# Refining a nanobody against a bacterial killer protein

The target is a bacterial killer protein, or possibly one domain of it: MIKSFRHKGLRVFFETSSTRGINAAHAPRLKRQLFALDEAKIPTDMDIPGYHLHELKGDLAGHWSIRVSGNWRMTFRFDGEDAELIDYQDYH

The starting binder is a nanobody (VHH) of 121 residues: QVQLQESGGGLVQPGGSLRLSCAASGFTFSNEWMYWVRQAPEKGLEWVSTILRSGKRKYYKESVKGRFTVSRDNAKNTLYLQMNSLKPEDAAQYYCATLLMISSYEDKEYRGQGTQVTVSS

A model of the two together, with the target as the first chain:
Amino acid sequence: MIKSFRHKGLRVFFETSSTRGINAAHAPRLKRQLFALDEAKIPTDMDIPGYHLHELKGDLAGHWSIRVSGNWRMTFRFDGEDAELIDYQDYH
Amino acid sequence: QVQLQESGGGLVQPGGSLRLSCAASGFTFSNEWMYWVRQAPEKGLEWVSTILRSGKRKYYKESVKGRFTVSRDNAKNTLYLQMNSLKPEDAAQYYCATLLMISSYEDKEYRGQGTQVTVSS
């Protein structure tokens, strides 16, 4: 279950479907990924073809990354069965 | 090949109830999240409700909470919306929808033709 967001625009999108704080072209992808993440109980539940799930290292150790589009990534961590600190950003 | 067909719309008095149905085919229904959107005349599409794959997790637009109930029957490939205490502001064309992954890099939204809900004031 999703419990918290780091990205404000993505949180508003999840709660209201407003695309004002995200790239509107990513909206179908982000919606599907957020629904998957909300049902996920462990990080490997996000090991879905095309998402390129991998664990992050360094300052984000314990966080996971999936690919939205191009260089854009969604990142998150798990606390028990809950996803938290969900972020969305361009890594280039 | 993906088909979504809504039914159950009609004319109802304020405070009345309707139950919408959505018959789905052409994809594995139990693997997909389903949602309802609506469109009133001269307005954009408005998200109403989402139900996750198992039917255990449900989300609602604030203005419909406590009045609308989304449900699904995965054995019958059918999505439902029970609408109680209907208000004039709920009058709209109602669509069921889903997002399908059509490639490794692309998701596509599918919507049915819709069913009309009219609330007489």
């Amino acid at each position: 279950m999703i419990k918290s967001f780091r990205h404000k625009g993505l949180r508003v999108f999840f709660e209201t479907s407003s695309t004002r704080g995200i790239n509107a072209a990513h909206a179908p992808r982000l919606k599907r990924q957020l629904f998957a993440l909300d049902e996920a109980k462990i990080p490997t539940d996000m090991d879905i073809p095309g998402y390129h799930l991998h664990e992050l290292k360094g300052d984000l150790a314990g966080h996971w990354s999936i690919r939205v589009s191009g260089n854009w990534r969604m990142t998150f961590r798990f606390d028990g069965e809950d996803a938290e600190l969900i972020d969305y950003q361009d890594y280039h | 090949q993906v088909q979504l067909q809504e039914s159950g719309g009609g004319l109802v008095q304020p405070g009345g109830s309707l139950r919408l149905s959505c018959a789905a085919s052409g994809f594995t229904f139990s693997n997909e999240w389903m949602y309802w959107v609506r469109q009133a005349p001269e307005k954009g599409l408005e998200w109403v409700s989402t139900i996750l794959r198992s039917g255990k997790r449900k989300y609602y637009k604030e203005s419909v909470k406590g009045r609308f109930t989304v449900s699904r029957d995965n054995a019958k490939n059918t999505l439902y919306l029970q609408m109680n205490s209907l208000k004039p502001e709920d009058a709209a064309q109602y669509y069921c929808a889903t997002l399908l992954m059509i490639s490794s890099y692309e998701d596509k939204e599918y919507r049915g033709q819709g069913t009309q809900v009219t609330v007489s004031s």

The site centres on a helical stretch of the target that runs from Pro28 and the basic Arg29, Lys31 and Arg32, past the aromatic Phe35, to the acidic Asp38 and Glu39. The target's loop from Ile48 to His52 and its strand residue Arg67 lie nearby.

All structures and binding effects here are computed, and none is measured. Residues are numbered sequentially along each chain, without an antibody numbering scheme. Every substitution is made in the binder, on the best design so far, called the current lead.

## Leu52Arg and Asp107Glu

The first design has arginine in place of Leu52 and glutamate in place of Asp107, in the binding loops CDR2 and CDR3. The starting nanobody has no reliable pose, so the old contacts are unknown. The predicted binding outlook is negative. The variant cannot be placed reliably either, leaving no contacts to explain the result.

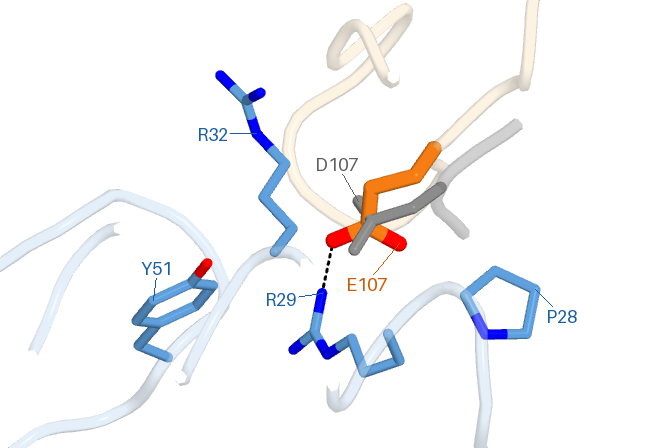
Glutamate in place of Asp107 near target Pro28, Arg29 and Arg32, with the old side chain gray, the new one orange and target residues blue. In every panel, a dashed line is a polar contact in that particular model; the description keeps to bonds found in a majority of the models.

## Leu99Ile

Isoleucine in place of Leu99 changes a CDR3 residue whose contacts are likewise unknown. With this substitution, computed binding comes out stronger, and the design becomes the current lead.

A defined pose emerges, with Ile99 resting against target Pro28, Lys31 and Arg32 and its backbone hydrogen-bonding to Arg32. Isoleucine branches closer to the backbone than leucine, which may steady the loop in a suitable shape.

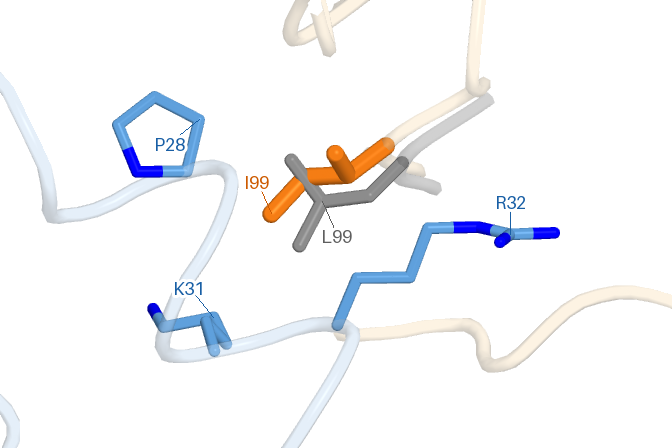
Isoleucine in place of Leu99, with target Pro28, Lys31 and Arg32.

## Asp107Trp

Tryptophan in place of Asp107 replaces a residue that lies against target Pro28 and forms a salt bridge with target Arg29. Checked in silico, it looks like a large downgrade. The pose becomes uncertain, plausibly because a bulky, neutral ring cannot replace the charge pair.

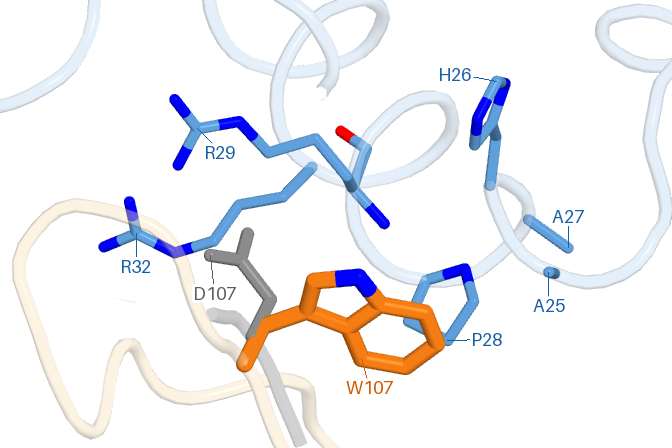
Tryptophan in place of Asp107, laid onto the earlier pose near target Pro28 and Arg29.

## Arg53Leu and Ile99Asn

Leucine in place of Arg53, the CDR2 salt-bridge partner of target Glu39, comes with asparagine in place of Ile99, which touches target Pro28, Lys31 and Arg32. With these on the binder, predicted binding is sharply down against the current lead. No dependable pose remains. Losing the charge, making a packing residue polar, or both could be responsible.

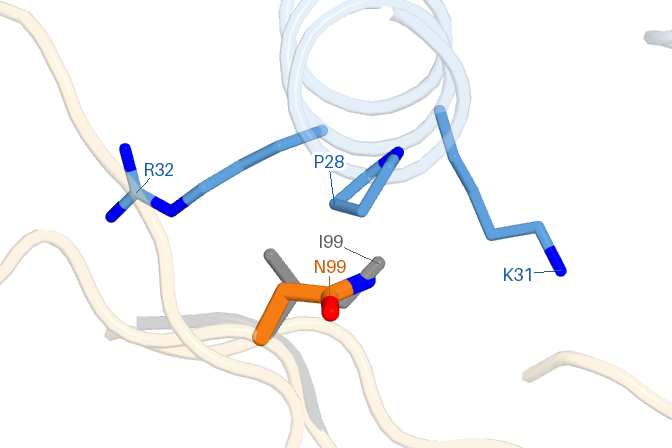
Asparagine in place of Ile99, laid onto the earlier pose near target Pro28, Lys31 and Arg32.

## Arg53Glu and Leu100Asp

This design has glutamate in place of Arg53, which pairs with target Glu39, and aspartate in place of Leu100, a CDR3 residue that grazes target Arg32. Together they greatly weaken modelled binding. The binder has no settled position, and repulsion between Glu53 and target Glu39 is a likely contributor.

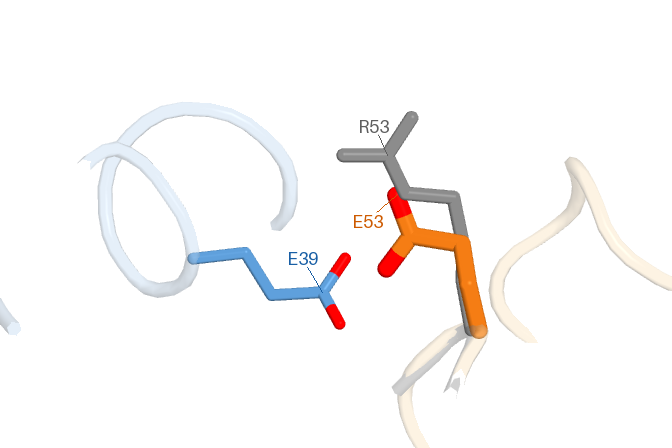
Glutamate in place of Arg53, laid onto the earlier pose beside target Glu39.

## Arg53Lys

Lysine in place of Arg53 changes only the partner of target Glu39. This binder is expected to bind about as avidly as the current lead, which keeps its arginine. Lys53 preserves the salt bridge, packing and backbone hydrogen bond, suggesting that a long, positive side chain of either kind will serve.

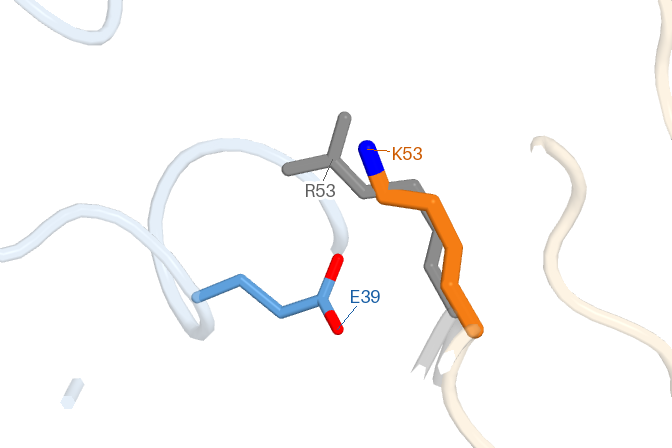
Lysine in place of Arg53, beside target Glu39.

## Trp33Arg and Ser104Gln

Arginine in place of Trp33 in CDR1 accompanies glutamine in place of Ser104 in CDR3. Trp33 covers target Arg32, Phe35 and Ala36 and hydrogen-bonds to Glu39, while the Ser104 backbone bonds to target Arg29. The computed binding outlook is strongly negative. No clear pose is found. Arginine may sit poorly between target Phe35 and the positive Arg32, though its effect is not isolated.

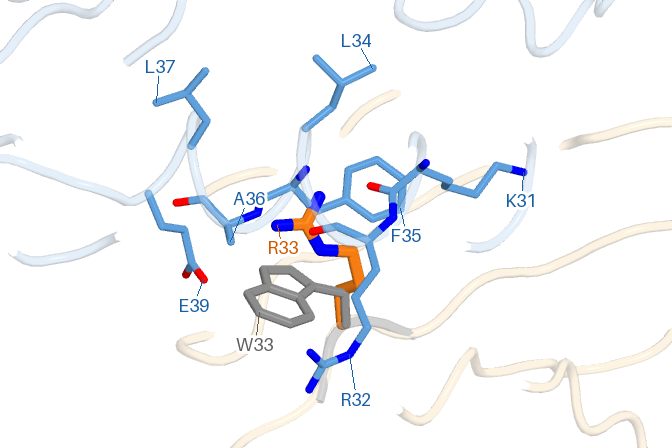
Arginine in place of Trp33, laid onto the earlier pose near target Arg32, Phe35 and Glu39.

## Thr50Met and Arg53His

Methionine in place of Thr50 and histidine in place of Arg53 alter CDR2 contacts with target Phe35 and Glu39, respectively. With both, predicted binding comes out far weaker than for the current lead. The pose is unresolved. Methionine may crowd the aromatic ring, and the shorter, mostly neutral histidine probably cannot maintain the salt bridge.

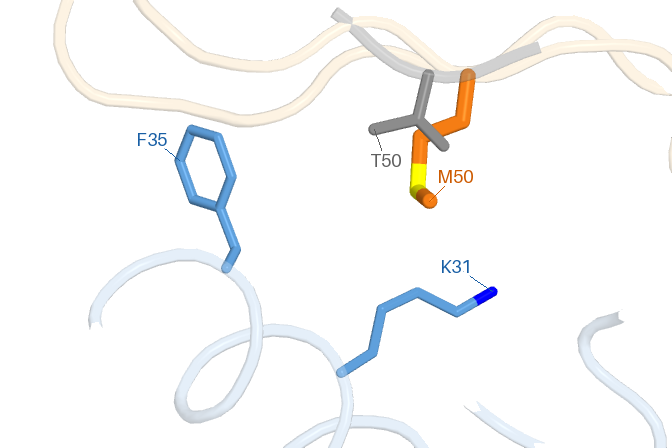
Methionine in place of Thr50, with target Lys31 and Phe35.

## Trp33Glu and Tyr59Asp

Glutamate in place of Trp33 changes the residue covering target Phe35, and aspartate in place of Tyr59 changes a CDR2 hydrogen-bond partner of target Asp38. In silico, this looks like a major downgrade. The binder cannot be placed with confidence, perhaps because the added acids repel target Asp38 and Glu39.

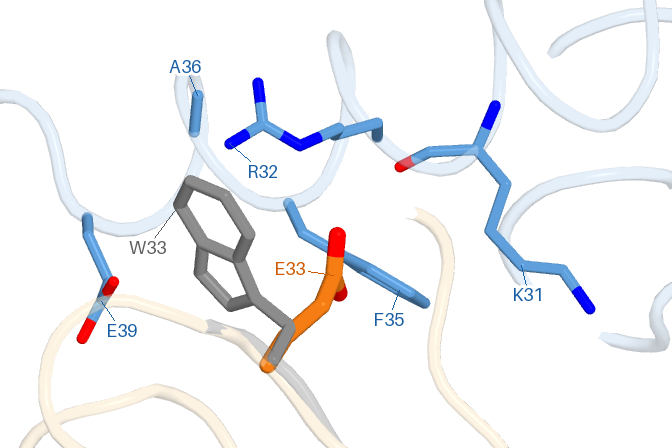
Glutamate in place of Trp33, laid onto the earlier pose near target Arg32, Phe35 and Glu39.

## Leu52Lys and Leu100Gln

Lysine in place of Leu52, which touches target Phe35, Asp38 and Glu39, joins glutamine in place of Leu100, which brushes target Arg32. With this pair on the binder, modelled binding is far down. There is no trustworthy pose to explain why, although both substitutions give up hydrophobic side chains.

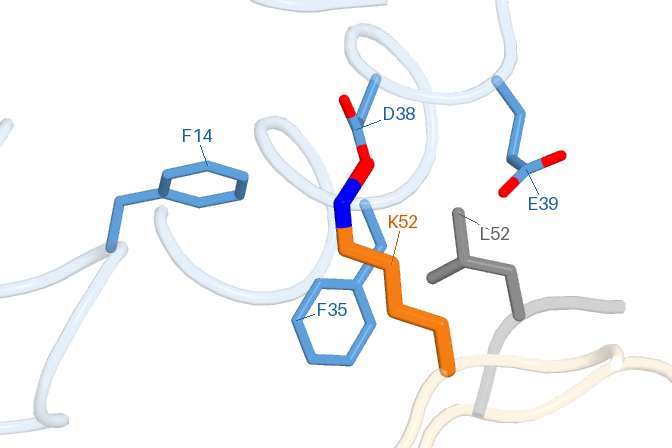
Lysine in place of Leu52, with target Phe35, Asp38 and Glu39.

## Met101Gln and Tyr105Asp

CDR3 receives glutamine in place of Met101, which rests on target Arg32 and Tyr51, and aspartate in place of Tyr105, which rests on target Arg67. The pair improves predicted binding, and both substitutions enter the current lead.

Gln101 hydrogen-bonds to the backbone of target Pro49, and Asp105 forms a salt bridge with target Arg67. This part of the site seems to favor matched polar partners over packing alone, though either substitution could supply the gain.

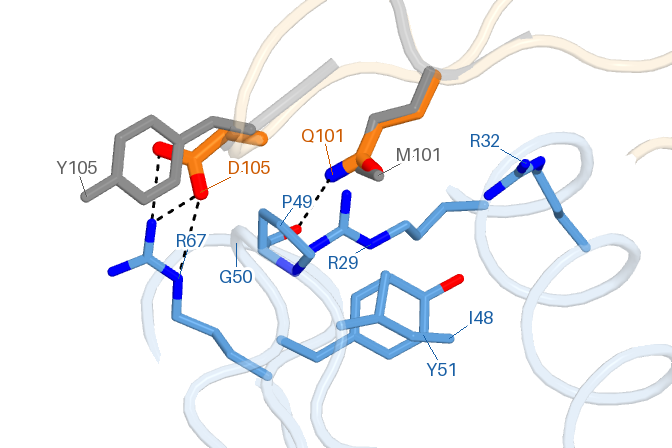
Glutamine in place of Met101 and aspartate in place of Tyr105, with target Arg32, Pro49, Tyr51 and Arg67.

## Ile99Asn and Gln101Leu

Asparagine in place of Ile99, beside target Pro28, Lys31 and Arg32, now comes with leucine in place of Gln101, the partner of target Pro49. This binder is expected to bind far less avidly than the current lead. Its pose is undefined. Leucine's side chain cannot hydrogen-bond, and asparagine probably packs less well than isoleucine.

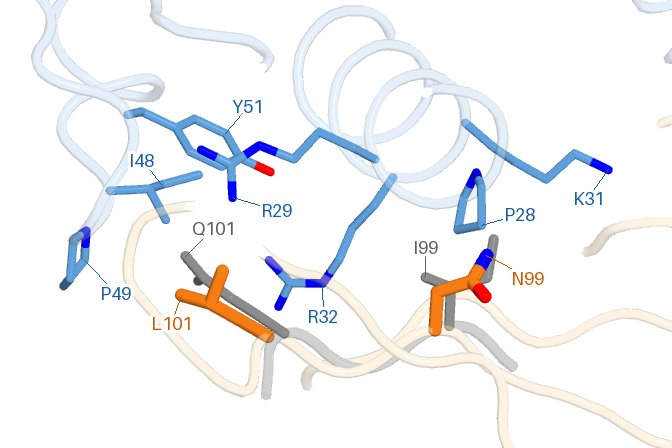
Asparagine in place of Ile99 and leucine in place of Gln101, with target Pro28, Arg32 and Pro49.

## Arg57Tyr

Tyrosine in place of Arg57 replaces a CDR2 residue that touches target Met1 and holds target Asp38 through a salt bridge and a hydrogen bond to its backbone. The substitution greatly weakens computed binding. Tyr57 merely grazes target Lys41. Since nothing else is substituted, the arginine's grip on target Asp38 appears to be an important anchor.

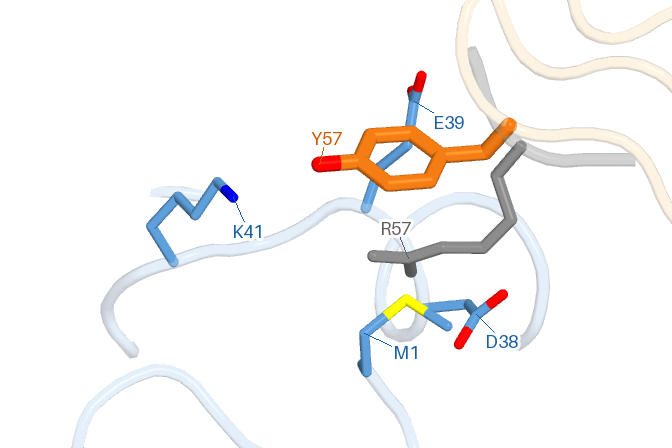
Tyrosine in place of Arg57, with target Met1, Asp38 and Lys41.

## Asn31Val and Gln101Tyr

This design has valine in place of Asn31, a CDR1 residue that skims target Arg32, and tyrosine in place of Gln101, which bonds to target Pro49. With these, predicted binding comes out much weaker. Val31 makes no lasting contact, while Tyr101 lies against target Pro49 and Gly50 without the hydrogen bond, which may account for part of the loss.

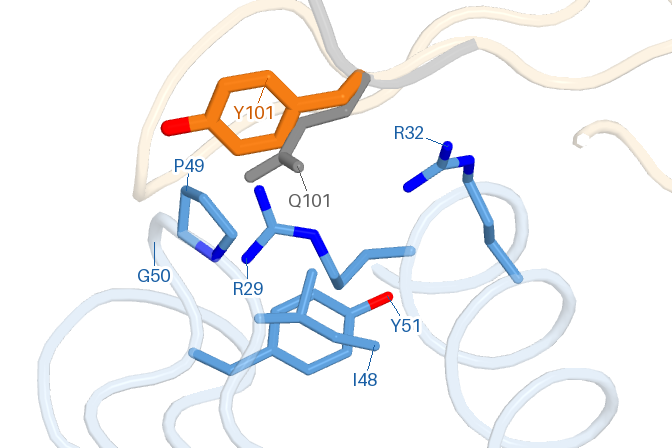
Tyrosine in place of Gln101, with target Pro49, Gly50 and Tyr51.

## Leu52Arg and Lys108Leu

Arginine in place of Leu52, currently against target Glu39, accompanies leucine in place of Lys108, a CDR3 residue just reaching target Pro28. Checked in silico, this looks like a wash, and the current lead stays.

Arg52 gains a salt bridge with target Asp38 and a hydrogen bond to its backbone, while Leu108 has no steady contact. Losses elsewhere may offset the gain: Trp33 leaves target Arg32 and Ala36 for Asp38, and the Arg53 backbone no longer bonds to target Glu39.

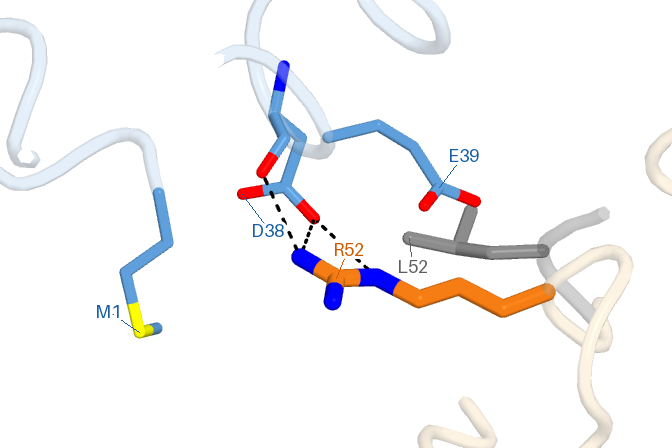
Arginine in place of Leu52, with target Met1, Asp38 and Glu39.

## Ser104Asp

Aspartate in place of Ser104 changes a residue whose backbone bonds to target Arg29. With it on the binder, modelled binding is essentially flat, so serine stays. Asp104 keeps that bond and adds a hydrogen bond to target His52 and a salt bridge with target Arg67. The cost of stripping water from the new charge may cancel their benefit.

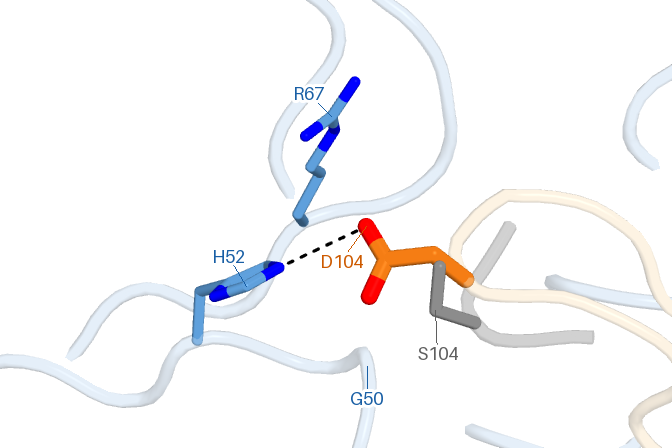
Aspartate in place of Ser104, with target Gly50, His52 and Arg67.

## Arg53His and Tyr59Lys

Histidine in place of Arg53 and lysine in place of Tyr59 change the partners of target Glu39 and Asp38, respectively. The pair weakens predicted binding. Lys59 forms a salt bridge with target Asp38, but His53 makes no stable contact and Trp33 loses its hydrogen bond to target Glu39. Those losses probably outweigh the new bridge.

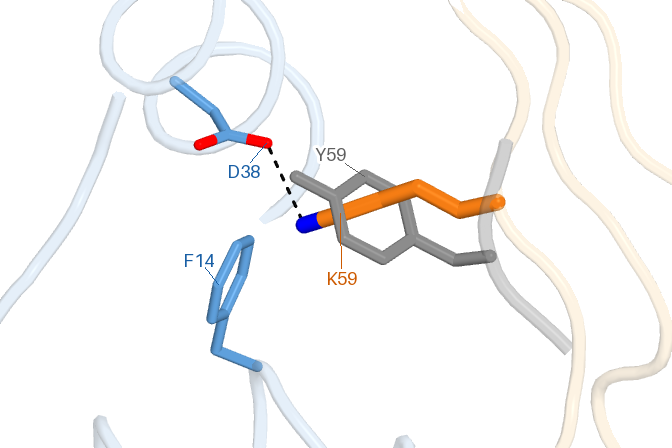
Lysine in place of Tyr59, with target Phe14 and Asp38.

## Tyr59Trp and Ser104Gly

Tryptophan in place of Tyr59 and glycine in place of Ser104 alter residues that hydrogen-bond to target Asp38 and Arg29, respectively. This binder is expected to bind much less avidly than the current lead.

Trp59 touches target Asp38 without a hydrogen bond, and Arg57 loses its bond to that residue's backbone. Gly104 keeps the backbone bond to target Arg29. The larger ring may disturb the polar network, though glycine could also loosen CDR3.

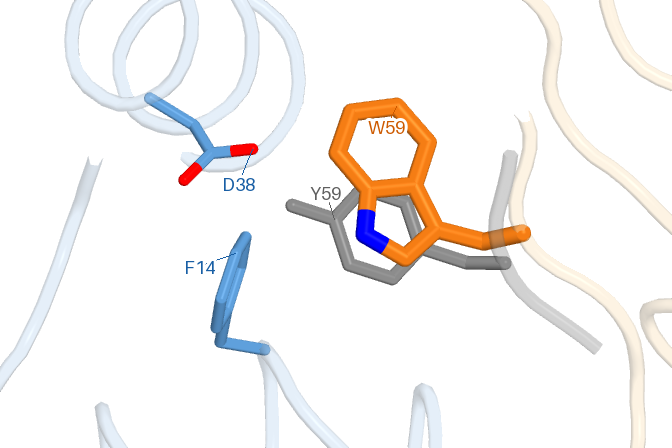
Tryptophan in place of Tyr59, with target Phe14 and Asp38.

## Trp33Leu and Ile99Val

This design has leucine in place of Trp33, which contacts target Arg32, Phe35, Ala36 and Glu39, and valine in place of Ile99, which contacts target Pro28, Lys31 and Arg32. The predicted binding outlook is strongly positive, and it becomes the current lead.

Leu33 rests on target Phe35, which binder Tyr59 now also touches. Val99 keeps its contacts with target Pro28 and Arg32, including the backbone hydrogen bond. Hydrogen bonds to target Glu39 from position 33 and the Arg53 backbone disappear, so contacts alone do not explain the gain. The smaller side chains may let the surfaces seat better, but neither can be credited separately.

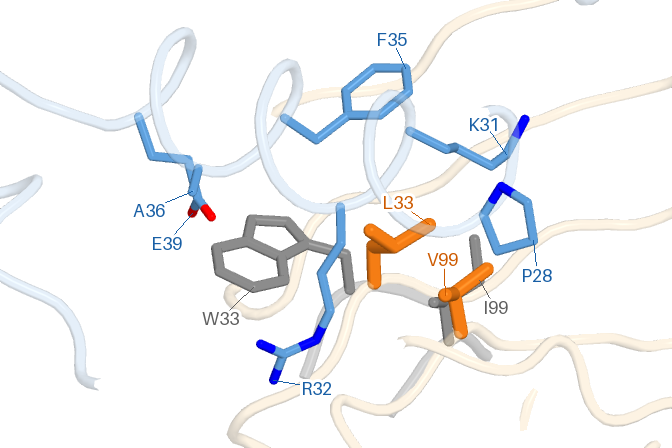
Leucine in place of Trp33 and valine in place of Ile99, with target Pro28, Arg32, Phe35 and Glu39.

## The resulting nanobody

The best design overall carries Leu33, Val99, Gln101 and Asp105 and is predicted to bind far better than the start, in a well-defined pose: QVQLQESGGGLVQPGGSLRLSCAASGFTFSNELMYWVRQAPEKGLEWVSTILRSGKRKYYKESVKGRFTVSRDNAKNTLYLQMNSLKPEDAAQYYCATVLQISSDEDKEYRGQGTQVTVSS

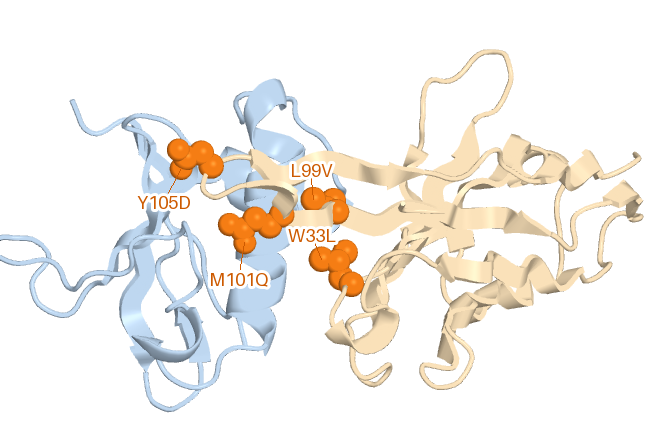
The whole complex, with the target pale blue, the binder pale orange and side chains that differ from the start as orange spheres.

## What this target wants from a binder

The predictions favor a hydrophobic centre flanked by complementary charges. Binder Leu33, Thr50, Leu52 and Tyr59 surround target Phe35, while a beta-branched hydrophobic residue at position 99 fits against target Pro28 and Arg32. Leucine at 33 with valine at 99 is the best combination tried.

At the acidic end, they favor binder Arg57 and Tyr59 for target Asp38, and arginine or lysine at 53 for target Glu39. On the basic side, binder Glu32, Asp105 and Asp107 pair with target Arg32, Arg67 and Arg29, respectively, and binder Gln101 bonds to the backbone of target Pro49.

The clearest things to avoid are aromatic replacements for the charged Arg57 and Asp107. Evidence from paired substitutions also argues, less firmly, against a charge at 33, asparagine at 99, losing the positive charge at 53, or replacing Tyr59. Extra salt bridges from positions 52 and 104 bring no predicted gain in the designs tried, so the predictions favor preserving the existing anchors over simply adding contacts.